# Antibody variants against a Bacteroidales cupin type-2 domain-containing protein

The target was a cupin type-2 domain-containing protein from Bacteroidales.

Target: MGVQAQNQSENNSKCKQNMERTGSEPFVFGKDALWEDLGGGVKRQILGYDGQLMMVKVVFEKDAVGAPHHHYQSQCTYVAKGKFEFTIDGVTKVVSEGDCLFKTPDKPHGCVCLEAGTLIDTFSPMRPDFLKK

Starting antibody Fv, heavy chain (H:) and light chain (L:), each numbered sequentially: VH: EVQLQESGPSLVKPSQTLSLTCSVTGDSDYRGAWSWIRKFPGNKLEYMGYIYYNGYTAYHPSLKSRISITRDTSKNQYYLQLNSVTTEDTATYYCARHRFKYWGQGTSVTVSS VL: DIVLTQSPATLSVTPGDSVSLSCRASQSIDILLHWYQQKSHESPRLLIKYADDLASGIPSRFSGSGSGTDFTLSINSVETEDFGMYFCQQSYSIPRTFGGGTKLEIK

Computed backbone of the complex, before any changes:
């Protein structure tokens, strides 16, 4: 689900439904957004999204690893803080604050955090697997 | 403290499969990869490949057709399988944690008739 | 494959000397170059990561420099425990490769 947690009873069905919102609220305040601890010094916060676009914030401790994976979504990653080693499709580069990476569909990618930092990931279309918890 | 230990046969016949195990202790929170490296007679090192905690693998292209790296996360063990070995596969085999801070002691394997 | 050429193959020194070991890459690898030490009967030990970042627990007499294709490992005032093999390794592209090594030995 989006940033707004649904704490109340499920009196009305919240099953996958055409008439409900399929995304976040227009204003997503980072201090209120929920954190998911991914383990190994990595945590993630889903920010704004709908079916066509999703933005997440990922915070890494030094030496934490984003294991290689691939997905059908296009992805931009902006380095908001810190320094990272990124590998995209077998080629590795070091990136730091202000740098951006562009990952086309199904290219394997992963990273290692060199200086504690923050990545802003944007996906098109959205990552539905991030919402299934 | 993180510790890695290789185990397996010291002698393998040509055309057989070499199977090695890396047992890891003290590393319950590591979310990276475990690598296999070998050192040939003459001190040449070769990076064979690795497996990440999520099961992603990457292999040296020259070994891709006959190498398999797998894991059993419940046992914290990582496995190397190298098919169709020849005498050129004689080496000391190491497992190592990603970024190579932690290495096993190595296990010597001879491929001979 | 990216070839790493280490020189010299052997370096003979007296404890207290300062030395430099060279590693040259066949193409630019940015700063994705790491240095390892391997003493007799031991496993390799990481000394320097990312060209110049000293690994934890490694004495400050070790230092690294370089980027692109030319890299140097320096040891200021060699100690008796420093003798052994030194390898560079690149993580820029698959396959990750090692240099042929430099043997640091007592004169």
């Amino acid at each position: 689900m989006g940033v707004q947690a649904q704490n109340q009873s499920e009196n009305n069905s919240k099953c996958k439904q055409n008439m409900e919102r399929t995304g976040s609220e227009p204003f997503v305040f980072g201090k209120d957004a929920l954190w998911e601890d991914l383990g190994g010094g990595v945590k993630r916060q889903i920010l704004g999204y709908d079916g066509q676009l999703m933005m997440v914030k990922v915070v890494f401790e030094k030496d934490a690893v984003g294991a290689p994976h691939h997905h059908y979504q296009s992805q931009c990653t902006y380095v908001a803080k810190g320094k990272f080693e990124f590998t995209i499709d077998g080629v590795t580069k070091v990136v730091s604050e202000g740098d951006c990476l562009f990952k086309t569909p199904d290219k394997p990618h992963g990273c290692v955090c060199l200086e504690a930092g923050t990545l802003i990931d944007t996906f098109s279309p959205m990552r539905p697997d991030f919402l299934k918890k | 403290e993180v510790q890695l230990q290789e185990s397996g046969p010291s002698l393998v016949k040509p055309s057989q499969t070499l199977s090695l195990t890396c047992s890891v202790t003290g590393d319950s929170d590591y979310r990276g990869a475990w690598s296999w490296i070998r050192k040939f007679p003459g001190n040449k090192l070769e990076y064979m490949g690795y497996i990440y905690y999520n099961g992603y693998t990457a292999y040296h292209p020259s070994l891709k057709s006959r190498i398999s790296i797998t894991r059993d996360t419940s046992k914290n063990q990582y496995y190397l399988q190298l098919n169709s070995v020849t005498t050129e596969d004689t080496a000391t085999y190491y497992c190592a944690r990603h970024r190579f801070k932690y290495w096993g002691q190595g296990t010597s394997v001879t491929v001979s008739s | 494959d990216i070839v790493l050429t280490q020189s010299p193959a052997t370096l003979s020194v007296t404890p207290g000397d300062s030395v430099s070991l060279s590693c040259r890459a066949s193409q630019s690898i940015d700063i994705l170059l790491h240095w390892y030490q391997q003493k007799s009967h031991e496993s390799p030990r990481l000394l320097i990561k990312y060209a110049d970042d000293l690994a934890s627990g490694i004495p400050s007499r070790f230092s690294g420099s370089g980027s692109g294709t030319d890299f140097t490992l320096s040891i200021n005032s060699v100690e008796t425990e420093d003798f052994g093999m030194y390898f560079c390794q690149q993580s820029y592209s698959i396959p990750r490769t090692f240099g042929g090594g430099t043997k640091l030995e007592i004169k």

The structures and binding outcomes described here were all computed by models; none was measured.

## 1. H:Gly32Pro + L:Leu32Ser

The first variant changed one residue in each chain. H:Gly32, in CDR-H1, made only slight contact with target Val65. L:Leu32, in CDR-L1, lay against target Glu85, Thr92 and Val94.

Judged against the starting design, the pair was predicted to confer diminished binding to the target, so the start remained the current lead. Neither new side chain could be placed reliably. Serine is smaller and more polar than leucine, which probably left the target's Val94 less well covered, though the proline may have contributed.

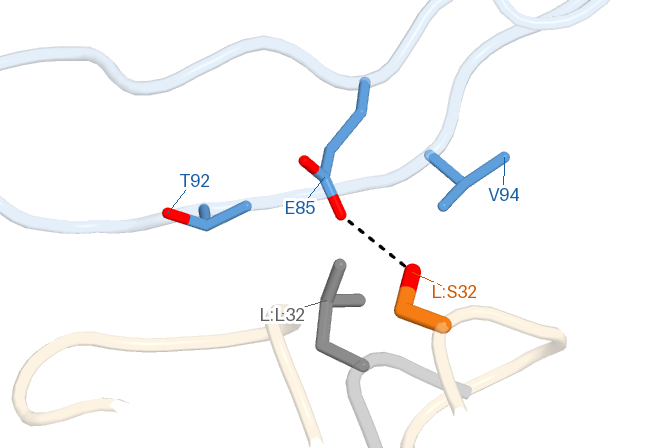
Close-up of L:Leu32Ser, with the old side chain in gray, the new one in orange and target Glu85, Thr92 and Val94 in blue. In every panel, a dashed line is a polar contact in that particular model; the text counts only contacts that most of the models share.

## 2. H:Tyr56Gln + L:Ser91Asn

H:Tyr56, in CDR-H2, rested on two target prolines, Pro68 and Pro108. L:Ser91, in CDR-L3, used its backbone to hydrogen-bond target Thr92.

This variant showed much reduced predicted binding, and the current lead was kept. The model gave no dependable position for either replacement. Glutamine has no aromatic ring to lay against the prolines, a likely part of the loss. The share due to L:Ser91Asn could not be separated.

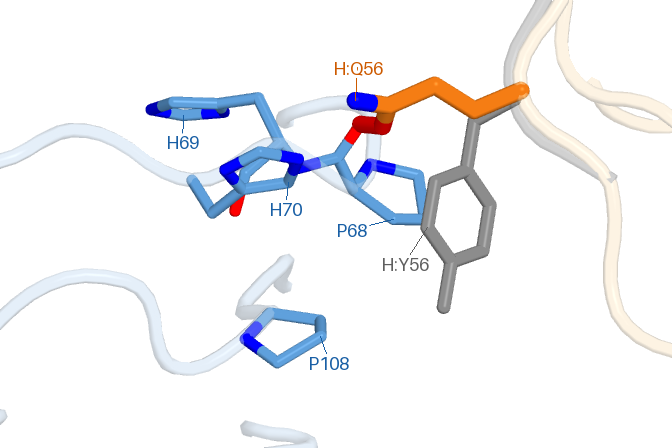
Close-up of H:Tyr56Gln, with target Pro68, His69, His70 and Pro108.

## 3. H:Gly32Phe

This single mutation returned to H:Gly32 in CDR-H1, whose contact with target Val65 was slight, and put a large aromatic side chain there.

In the model, it rendered the binder about as sticky toward the target as before, and the mutation was not carried forward. H:Phe32 found no lasting contact. Nearby, H:Tyr53 gained packing against target Val65 and a side-chain hydrogen bond to its backbone, while L:Tyr92 lost its packing against target Lys93. A ring that settles on nothing would be expected to add little.

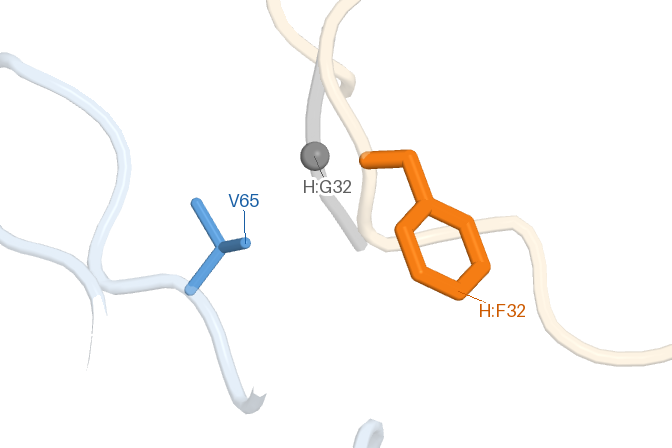
Close-up of H:Gly32Phe, with target Val65.

## 4. L:Ser91Phe + L:Ser93Asp

Both mutations fell in CDR-L3. L:Ser91 made its backbone hydrogen bond to target Thr92, and L:Ser93 just reached target Gly90.

With this pair, the binder was predicted to grip the target far worse, and the current lead stood. Neither new residue had a trustworthy placement, so the fate of the Thr92 hydrogen bond was unclear. The contacts did not show which mutation did the harm, or why.

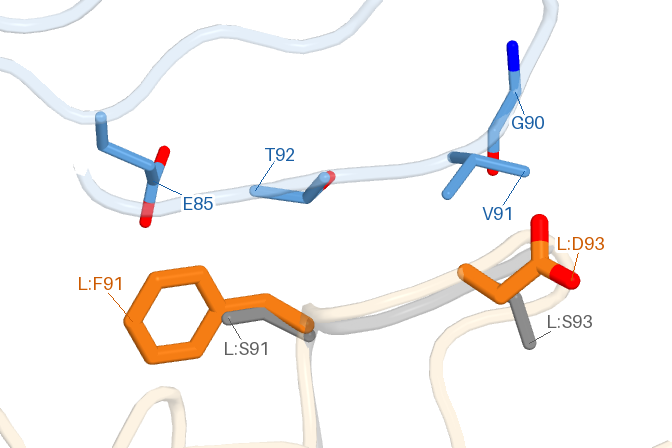
Close-up of L:Ser91Phe and L:Ser93Asp laid onto the earlier design's pose, with target Glu85, Gly90, Val91 and Thr92.

## 5. H:Tyr52His

H:Tyr52, in CDR-H2, covered a largely nonpolar patch of the target formed by Val65, Ala67 and Pro68. The mutation kept an aromatic ring but made it smaller and more polar.

H:Tyr52His was expected to lower affinity for the target, and it was set aside. The histidine could not be positioned with confidence. Because this was a lone mutation, the predicted loss belonged to it; a smaller, more polar ring probably covered the nonpolar patch less well.

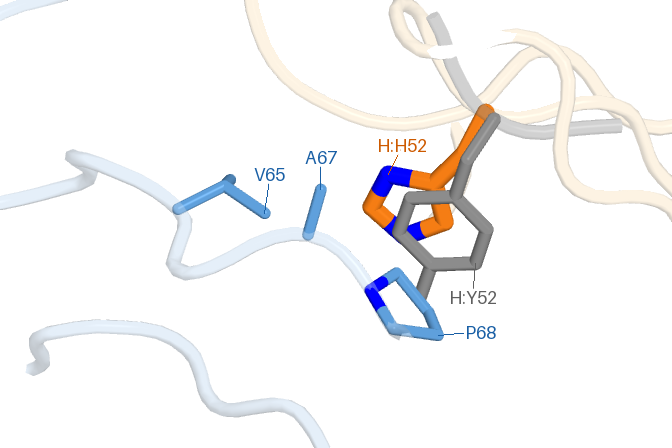
Close-up of H:Tyr52His, with target Val65, Ala67 and Pro68.

## 6. H:Asn54Val

H:Asn54, also in CDR-H2, touched target Ala67 and hydrogen-bonded the backbone of target Pro68 through its side chain. Valine offered a nonpolar side chain instead.

Judged against the current lead, H:Asn54Val was predicted to confer diminished binding, and asparagine was retained. No reliable pose emerged for the valine. Its side chain cannot hydrogen-bond, so the link to the Pro68 backbone could not have been kept, which is the likeliest reason for the drop.

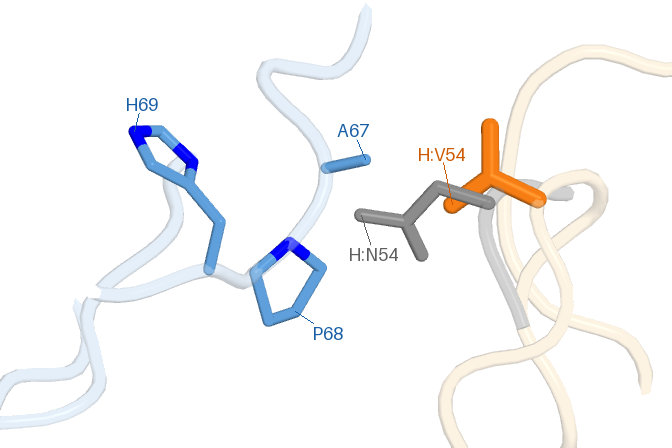
Close-up of H:Asn54Val, with target Ala67, Pro68 and His69.

## 7. H:Arg99Trp

H:Arg99, in CDR-H3, formed a salt bridge with target Asp63 and lay against target Val112. The mutation exchanged a positive charge for a broad aromatic side chain.

The H:Arg99Trp variant showed improved predicted binding and became the current lead. H:Trp99 rested on target Val65 and Val112 and hydrogen-bonded target Glu85. Elsewhere, L:Leu32 lost its contact with Val94, and L:Tyr92 lost a hydrogen bond to Lys93. The large nonpolar surface of tryptophan probably suited the two valines well enough to outweigh the lost salt bridge.

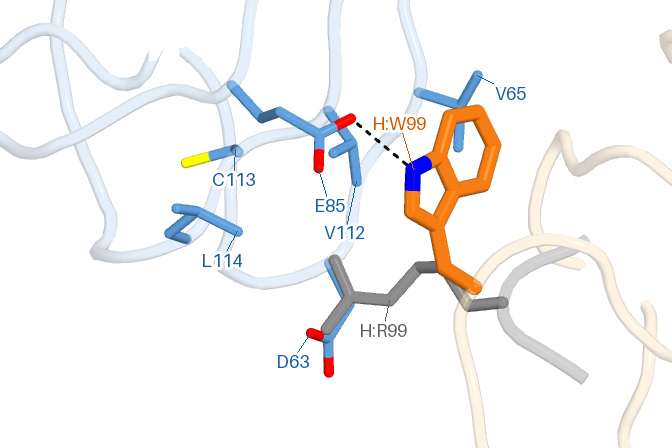
Close-up of H:Arg99Trp, with target Asp63, Val65, Glu85, Val112, Cys113 and Leu114.

## 8. H:Tyr53Phe + L:Tyr92Gln

H:Tyr53, in CDR-H2, lay against target Val65 and Ala67, and its side chain hydrogen-bonded the Ala67 backbone. L:Tyr92, in CDR-L3, covered target Val91 and Lys93 while its backbone hydrogen-bonded Thr92.

The two mutations were predicted to render the binder far less sticky toward the target, so neither was kept. H:Phe53 touched only Ala67. L:Gln92 held its backbone bonds to Thr92 but lost the side-chain packing. H:Trp99 also lost its hydrogen bond to Glu85, and L:Tyr50 its contact with Val94, although L:Leu32 regained Val94. Phenylalanine lacks tyrosine's hydroxyl and glutamine lacks its ring; either loss could have mattered.

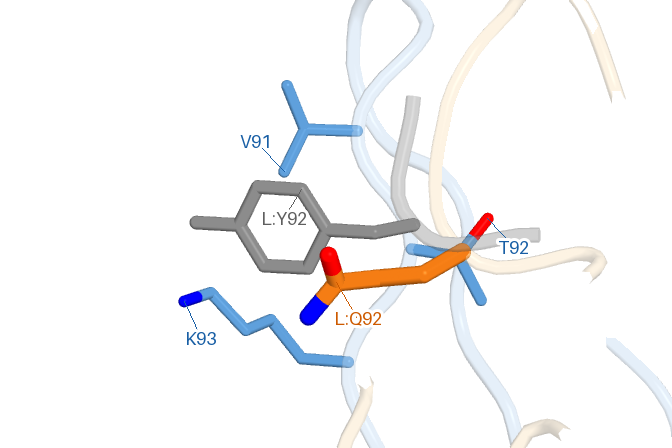
Close-up of L:Tyr92Gln, with target Val91, Thr92 and Lys93.

## 9. H:Arg31Tyr + H:Tyr53Asp

H:Arg31, in CDR-H1, hydrogen-bonded the backbones of target Leu38 and Gly39 through its side chain and lay along Leu38, Gly39 and Gly40. H:Tyr53 kept its contacts with target Val65 and Ala67.

With both mutations, the binder was predicted to grip the target far worse, and the current lead was unchanged. Neither replacement could be placed reliably. Aspartate would bring a negative charge to a spot where tyrosine had met nonpolar side chains, a plausible cause, but the effect of H:Arg31Tyr was not isolated.

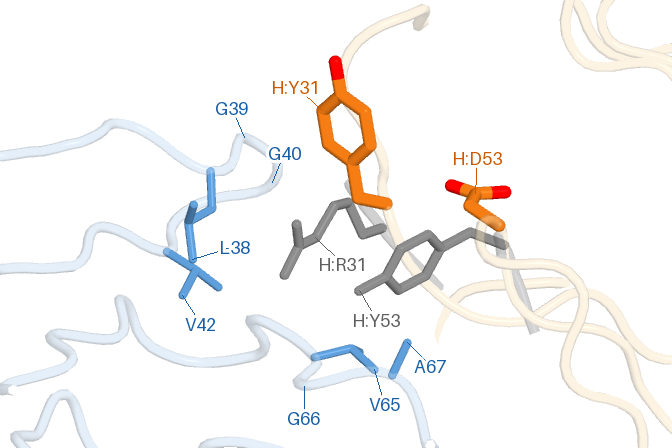
Close-up of H:Arg31Tyr and H:Tyr53Asp, with target Leu38, Gly39, Gly40, Val42, Val65, Gly66 and Ala67.

## 10. H:Tyr56Leu + L:Ser91Ala

In the current lead, H:Tyr56 lay against target Pro68, and the backbone of L:Ser91 hydrogen-bonded target Thr92. This variant placed a nonpolar but non-aromatic side chain at the first position and a minimal one at the second.

The pair was expected to lower affinity for the target substantially, and it was dropped. Both new residues lacked a dependable pose. Leucine is nonpolar, yet it has no flat ring to set against proline, which may explain part of the result.

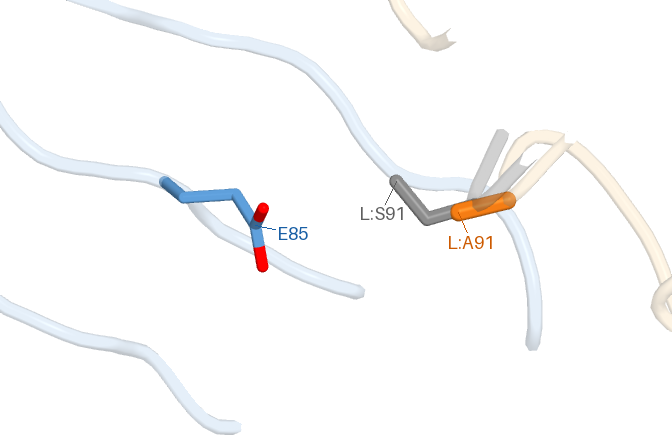
Close-up of L:Ser91Ala laid onto the earlier design's pose, with target Glu85.

## 11. H:Tyr53Arg + L:Leu32Pro + L:Tyr92Pro

Three mutations came together. H:Tyr53 touched target Val65 and Ala67 and hydrogen-bonded the Ala67 backbone; L:Leu32 touched target Glu85 and Thr92; L:Tyr92 covered Val91 and Lys93 and made backbone hydrogen bonds to Thr92.

Judged against the current lead, the triple variant was predicted to confer greatly diminished binding, and it was not carried forward. None of the three new residues had a reliable placement. Proline has no backbone NH, so L:Pro92 had less capacity for backbone hydrogen bonding with Thr92. That may have contributed, but blame could not be divided.

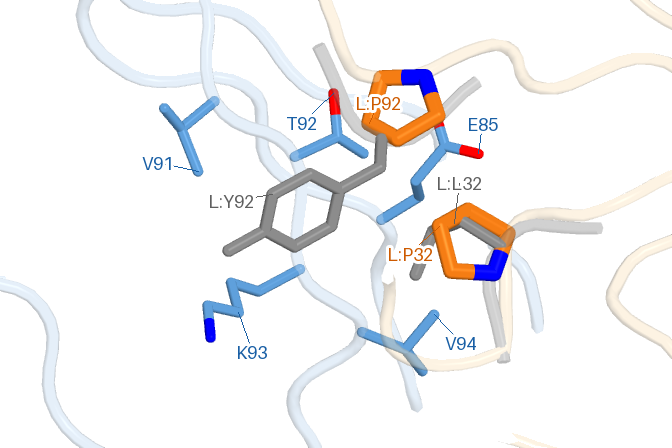
Close-up of L:Tyr92Pro and L:Leu32Pro laid onto the earlier design's pose, with target Glu85, Val91, Thr92, Lys93 and Val94.

## 12. H:Tyr56Asn + L:Tyr50Asn

This variant replaced a tyrosine with asparagine in each chain. H:Tyr56 rested on target Pro68. L:Tyr50, in CDR-L2, hydrogen-bonded target Glu85 and lay against Glu85, Val94 and Leu114.

The double variant showed much reduced predicted binding, leaving the current lead in place. Neither asparagine could be located with confidence. Asparagine is smaller and has no ring, so nonpolar cover was probably lost at both sites.

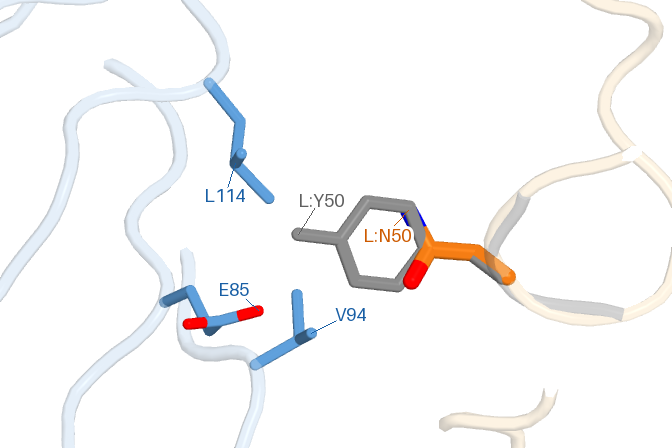
Close-up of L:Tyr50Asn laid onto the earlier design's pose, with target Glu85, Val94 and Leu114.

## 13. L:Ile94Leu

L:Ile94, in CDR-L3, made marginal contact with target Gly90. Leucine has the same size and the same nonpolar character, differing only in where its chain branches.

In the model, L:Ile94Leu rendered the binder less sticky toward the target, and isoleucine stayed. L:Leu94 kept the same marginal contact with Gly90, while H:Trp99 gained packing against target Glu85. These contacts did not explain the predicted loss.

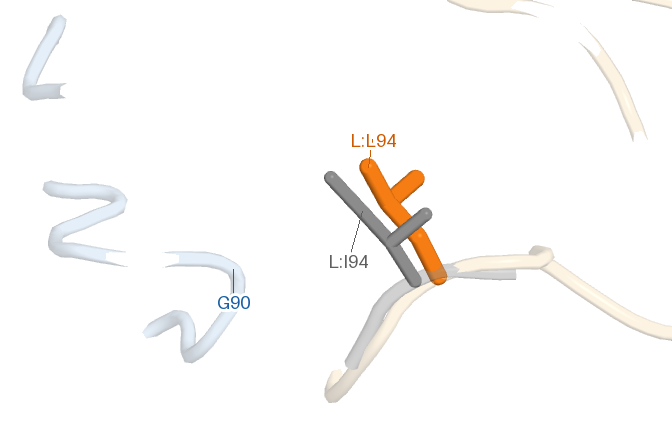
Close-up of L:Ile94Leu, with target Gly90.

## 14. L:Ser91Arg + L:Ser93Leu

Both CDR-L3 serines changed again. L:Ser91 contributed its backbone hydrogen bond to target Thr92, and L:Ser93 only grazed target Gly90.

With this pair, the binder was predicted to grip the target better, and both mutations entered the current lead. L:Arg91 kept the backbone bond and added a salt bridge with target Glu85; L:Leu93 lay against target Val91. H:Tyr53 gained a hydrogen bond to the Val65 backbone and L:Arg96 one to Thr92, while L:Tyr92 lost one of its backbone bonds to Thr92. Opposite charges at Glu85 and nonpolar contact at Val91 were both plausible sources of the gain, but they were not tested apart.

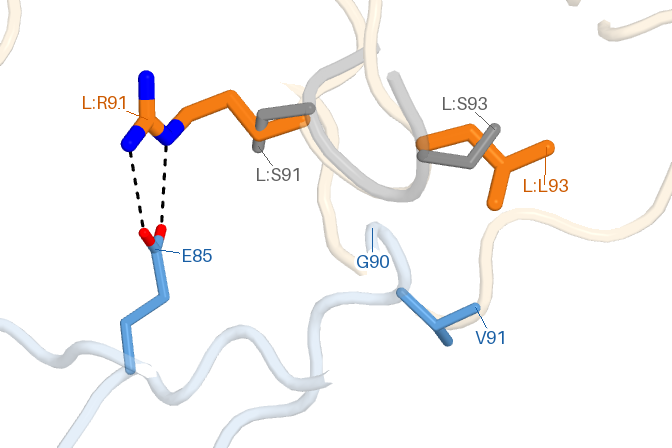
Close-up of L:Ser91Arg and L:Ser93Leu, with target Glu85, Gly90 and Val91.

## 15. H:Arg31Lys + H:Tyr56Phe + L:Asp30Glu

H:Arg31 hydrogen-bonded the backbones of target Leu38 and Gly39 and lay along Leu38, Gly39 and Gly40. H:Tyr56 rested on target Pro68. L:Asp30, in CDR-L1, came just within reach of target Lys93.

The three mutations were expected to leave affinity for the target about intact, and the current lead was retained. H:Lys31 kept the Leu38 backbone bond but lost the one to Gly39. H:Phe56 touched both Pro68 and Pro108, and L:Glu30 formed a salt bridge with Lys93. Each swap preserved charge or aromaticity, which may be why the prediction barely moved.

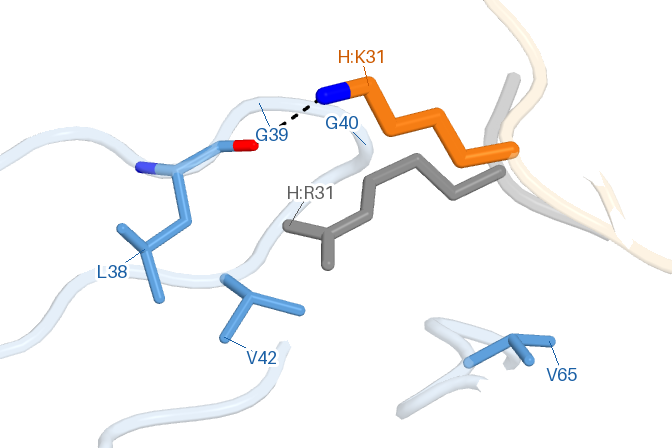
Close-up of H:Arg31Lys, with target Leu38, Gly39, Gly40, Val42 and Val65.

## 16. H:Tyr53Leu + L:Arg96Val

H:Tyr53 lay against target Val65 and Ala67 and hydrogen-bonded both of their backbones through its side chain. L:Arg96, in CDR-L3, hydrogen-bonded target Thr92.

Judged against the current lead, this pair was predicted to confer greatly diminished binding, and it was discarded. Neither new side chain had a reliable pose. Leucine and valine have nonpolar side chains that cannot hydrogen-bond, so the side-chain bonds at both positions were probably missed.

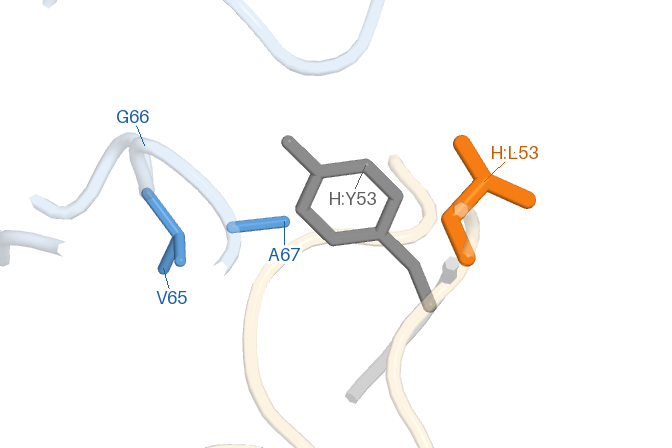
Close-up of H:Tyr53Leu, with target Val65, Gly66 and Ala67.

## 17. H:Asp29Asn + H:Arg31Lys + L:Arg96Tyr

H:Asp29, in CDR-H1, had no lasting contact with the target. H:Arg31 held the Leu38 and Gly39 backbones, and L:Arg96 hydrogen-bonded target Thr92.

The triple variant showed improved predicted binding and became the current lead. H:Asn29 still touched nothing steadily, H:Lys31 kept its bond to the Leu38 backbone, and L:Tyr96 only brushed Thr87 and Thr92. H:Tyr56 gained contact with Pro108, but H:Tyr53 lost its bond to the Val65 backbone and L:Arg91 its salt bridge with Glu85. On balance, the contacts did not account for the gain.

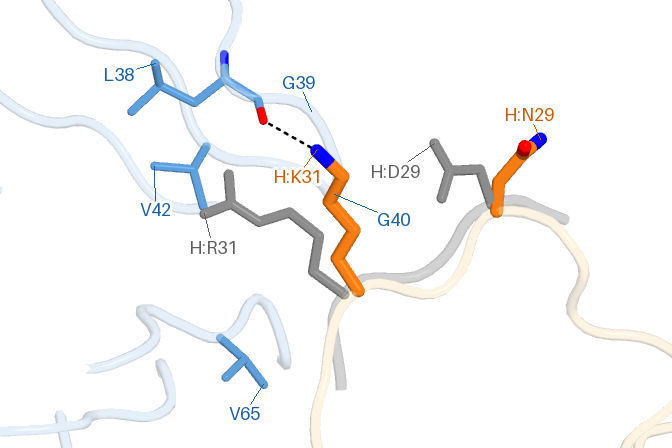
Close-up of H:Arg31Lys and H:Asp29Asn, with target Leu38, Gly39, Gly40, Val42 and Val65.

## The best design and what this target wants

The last variant was the best overall, predicted to bind far better than the start. It carried H:Asp29Asn, H:Arg31Lys, H:Arg99Trp, L:Ser91Arg, L:Ser93Leu and L:Arg96Tyr.

Final design: VH: EVQLQESGPSLVKPSQTLSLTCSVTGDSNYKGAWSWIRKFPGNKLEYMGYIYYNGYTAYHPSLKSRISITRDTSKNQYYLQLNSVTTEDTATYYCARHWFKYWGQGTSVTVSS VL: DIVLTQSPATLSVTPGDSVSLSCRASQSIDILLHWYQQKSHESPRLLIKYADDLASGIPSRFSGSGSGTDFTLSINSVETEDFGMYFCQQRYLIPYTFGGGTKLEIK

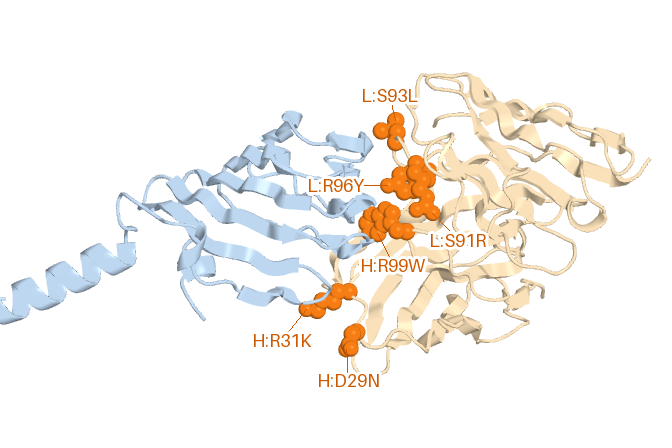
The whole final complex, with the target in pale blue, the binder in pale orange and the side chains that differ from the start as orange spheres.

The predictions favored a broad aromatic at H:99, against target Val65 and Val112; this was the clearest gain, because the mutation was tested alone. They also favored keeping H:Tyr52 over histidine on the Val65, Ala67 and Pro68 patch, and H:Asn54 over valine beside the Pro68 backbone.

H:Tyr53 appeared to need both its ring and its hydroxyl: phenylalanine, aspartate, arginine and leucine all accompanied large predicted losses, though never alone. At H:56, an aromatic ring seemed to be what the prolines wanted. Phenylalanine was tolerated within a neutral trio, whereas glutamine, leucine and asparagine appeared only in much weaker variants. At H:31, lysine was acceptable in place of arginine; tyrosine was tried only in a poor pair.

On the light chain, the predictions favored keeping L:Tyr50, L:Tyr92 and L:Leu32 over the smaller, more polar or proline replacements tried, with the caution that each was changed only in company. Arginine at L:91 and leucine at L:93 looked favorable together, near target Glu85 and Val91. L:Ile94 was best left alone, for reasons the contacts did not reveal, and the value of L:Tyr96 remained unseparated from its partners.

In general, the predictions advised against trading aromatic rings for small or charged side chains where the target shows valine, alanine and proline, and against giving up side chains that hydrogen-bond its backbone.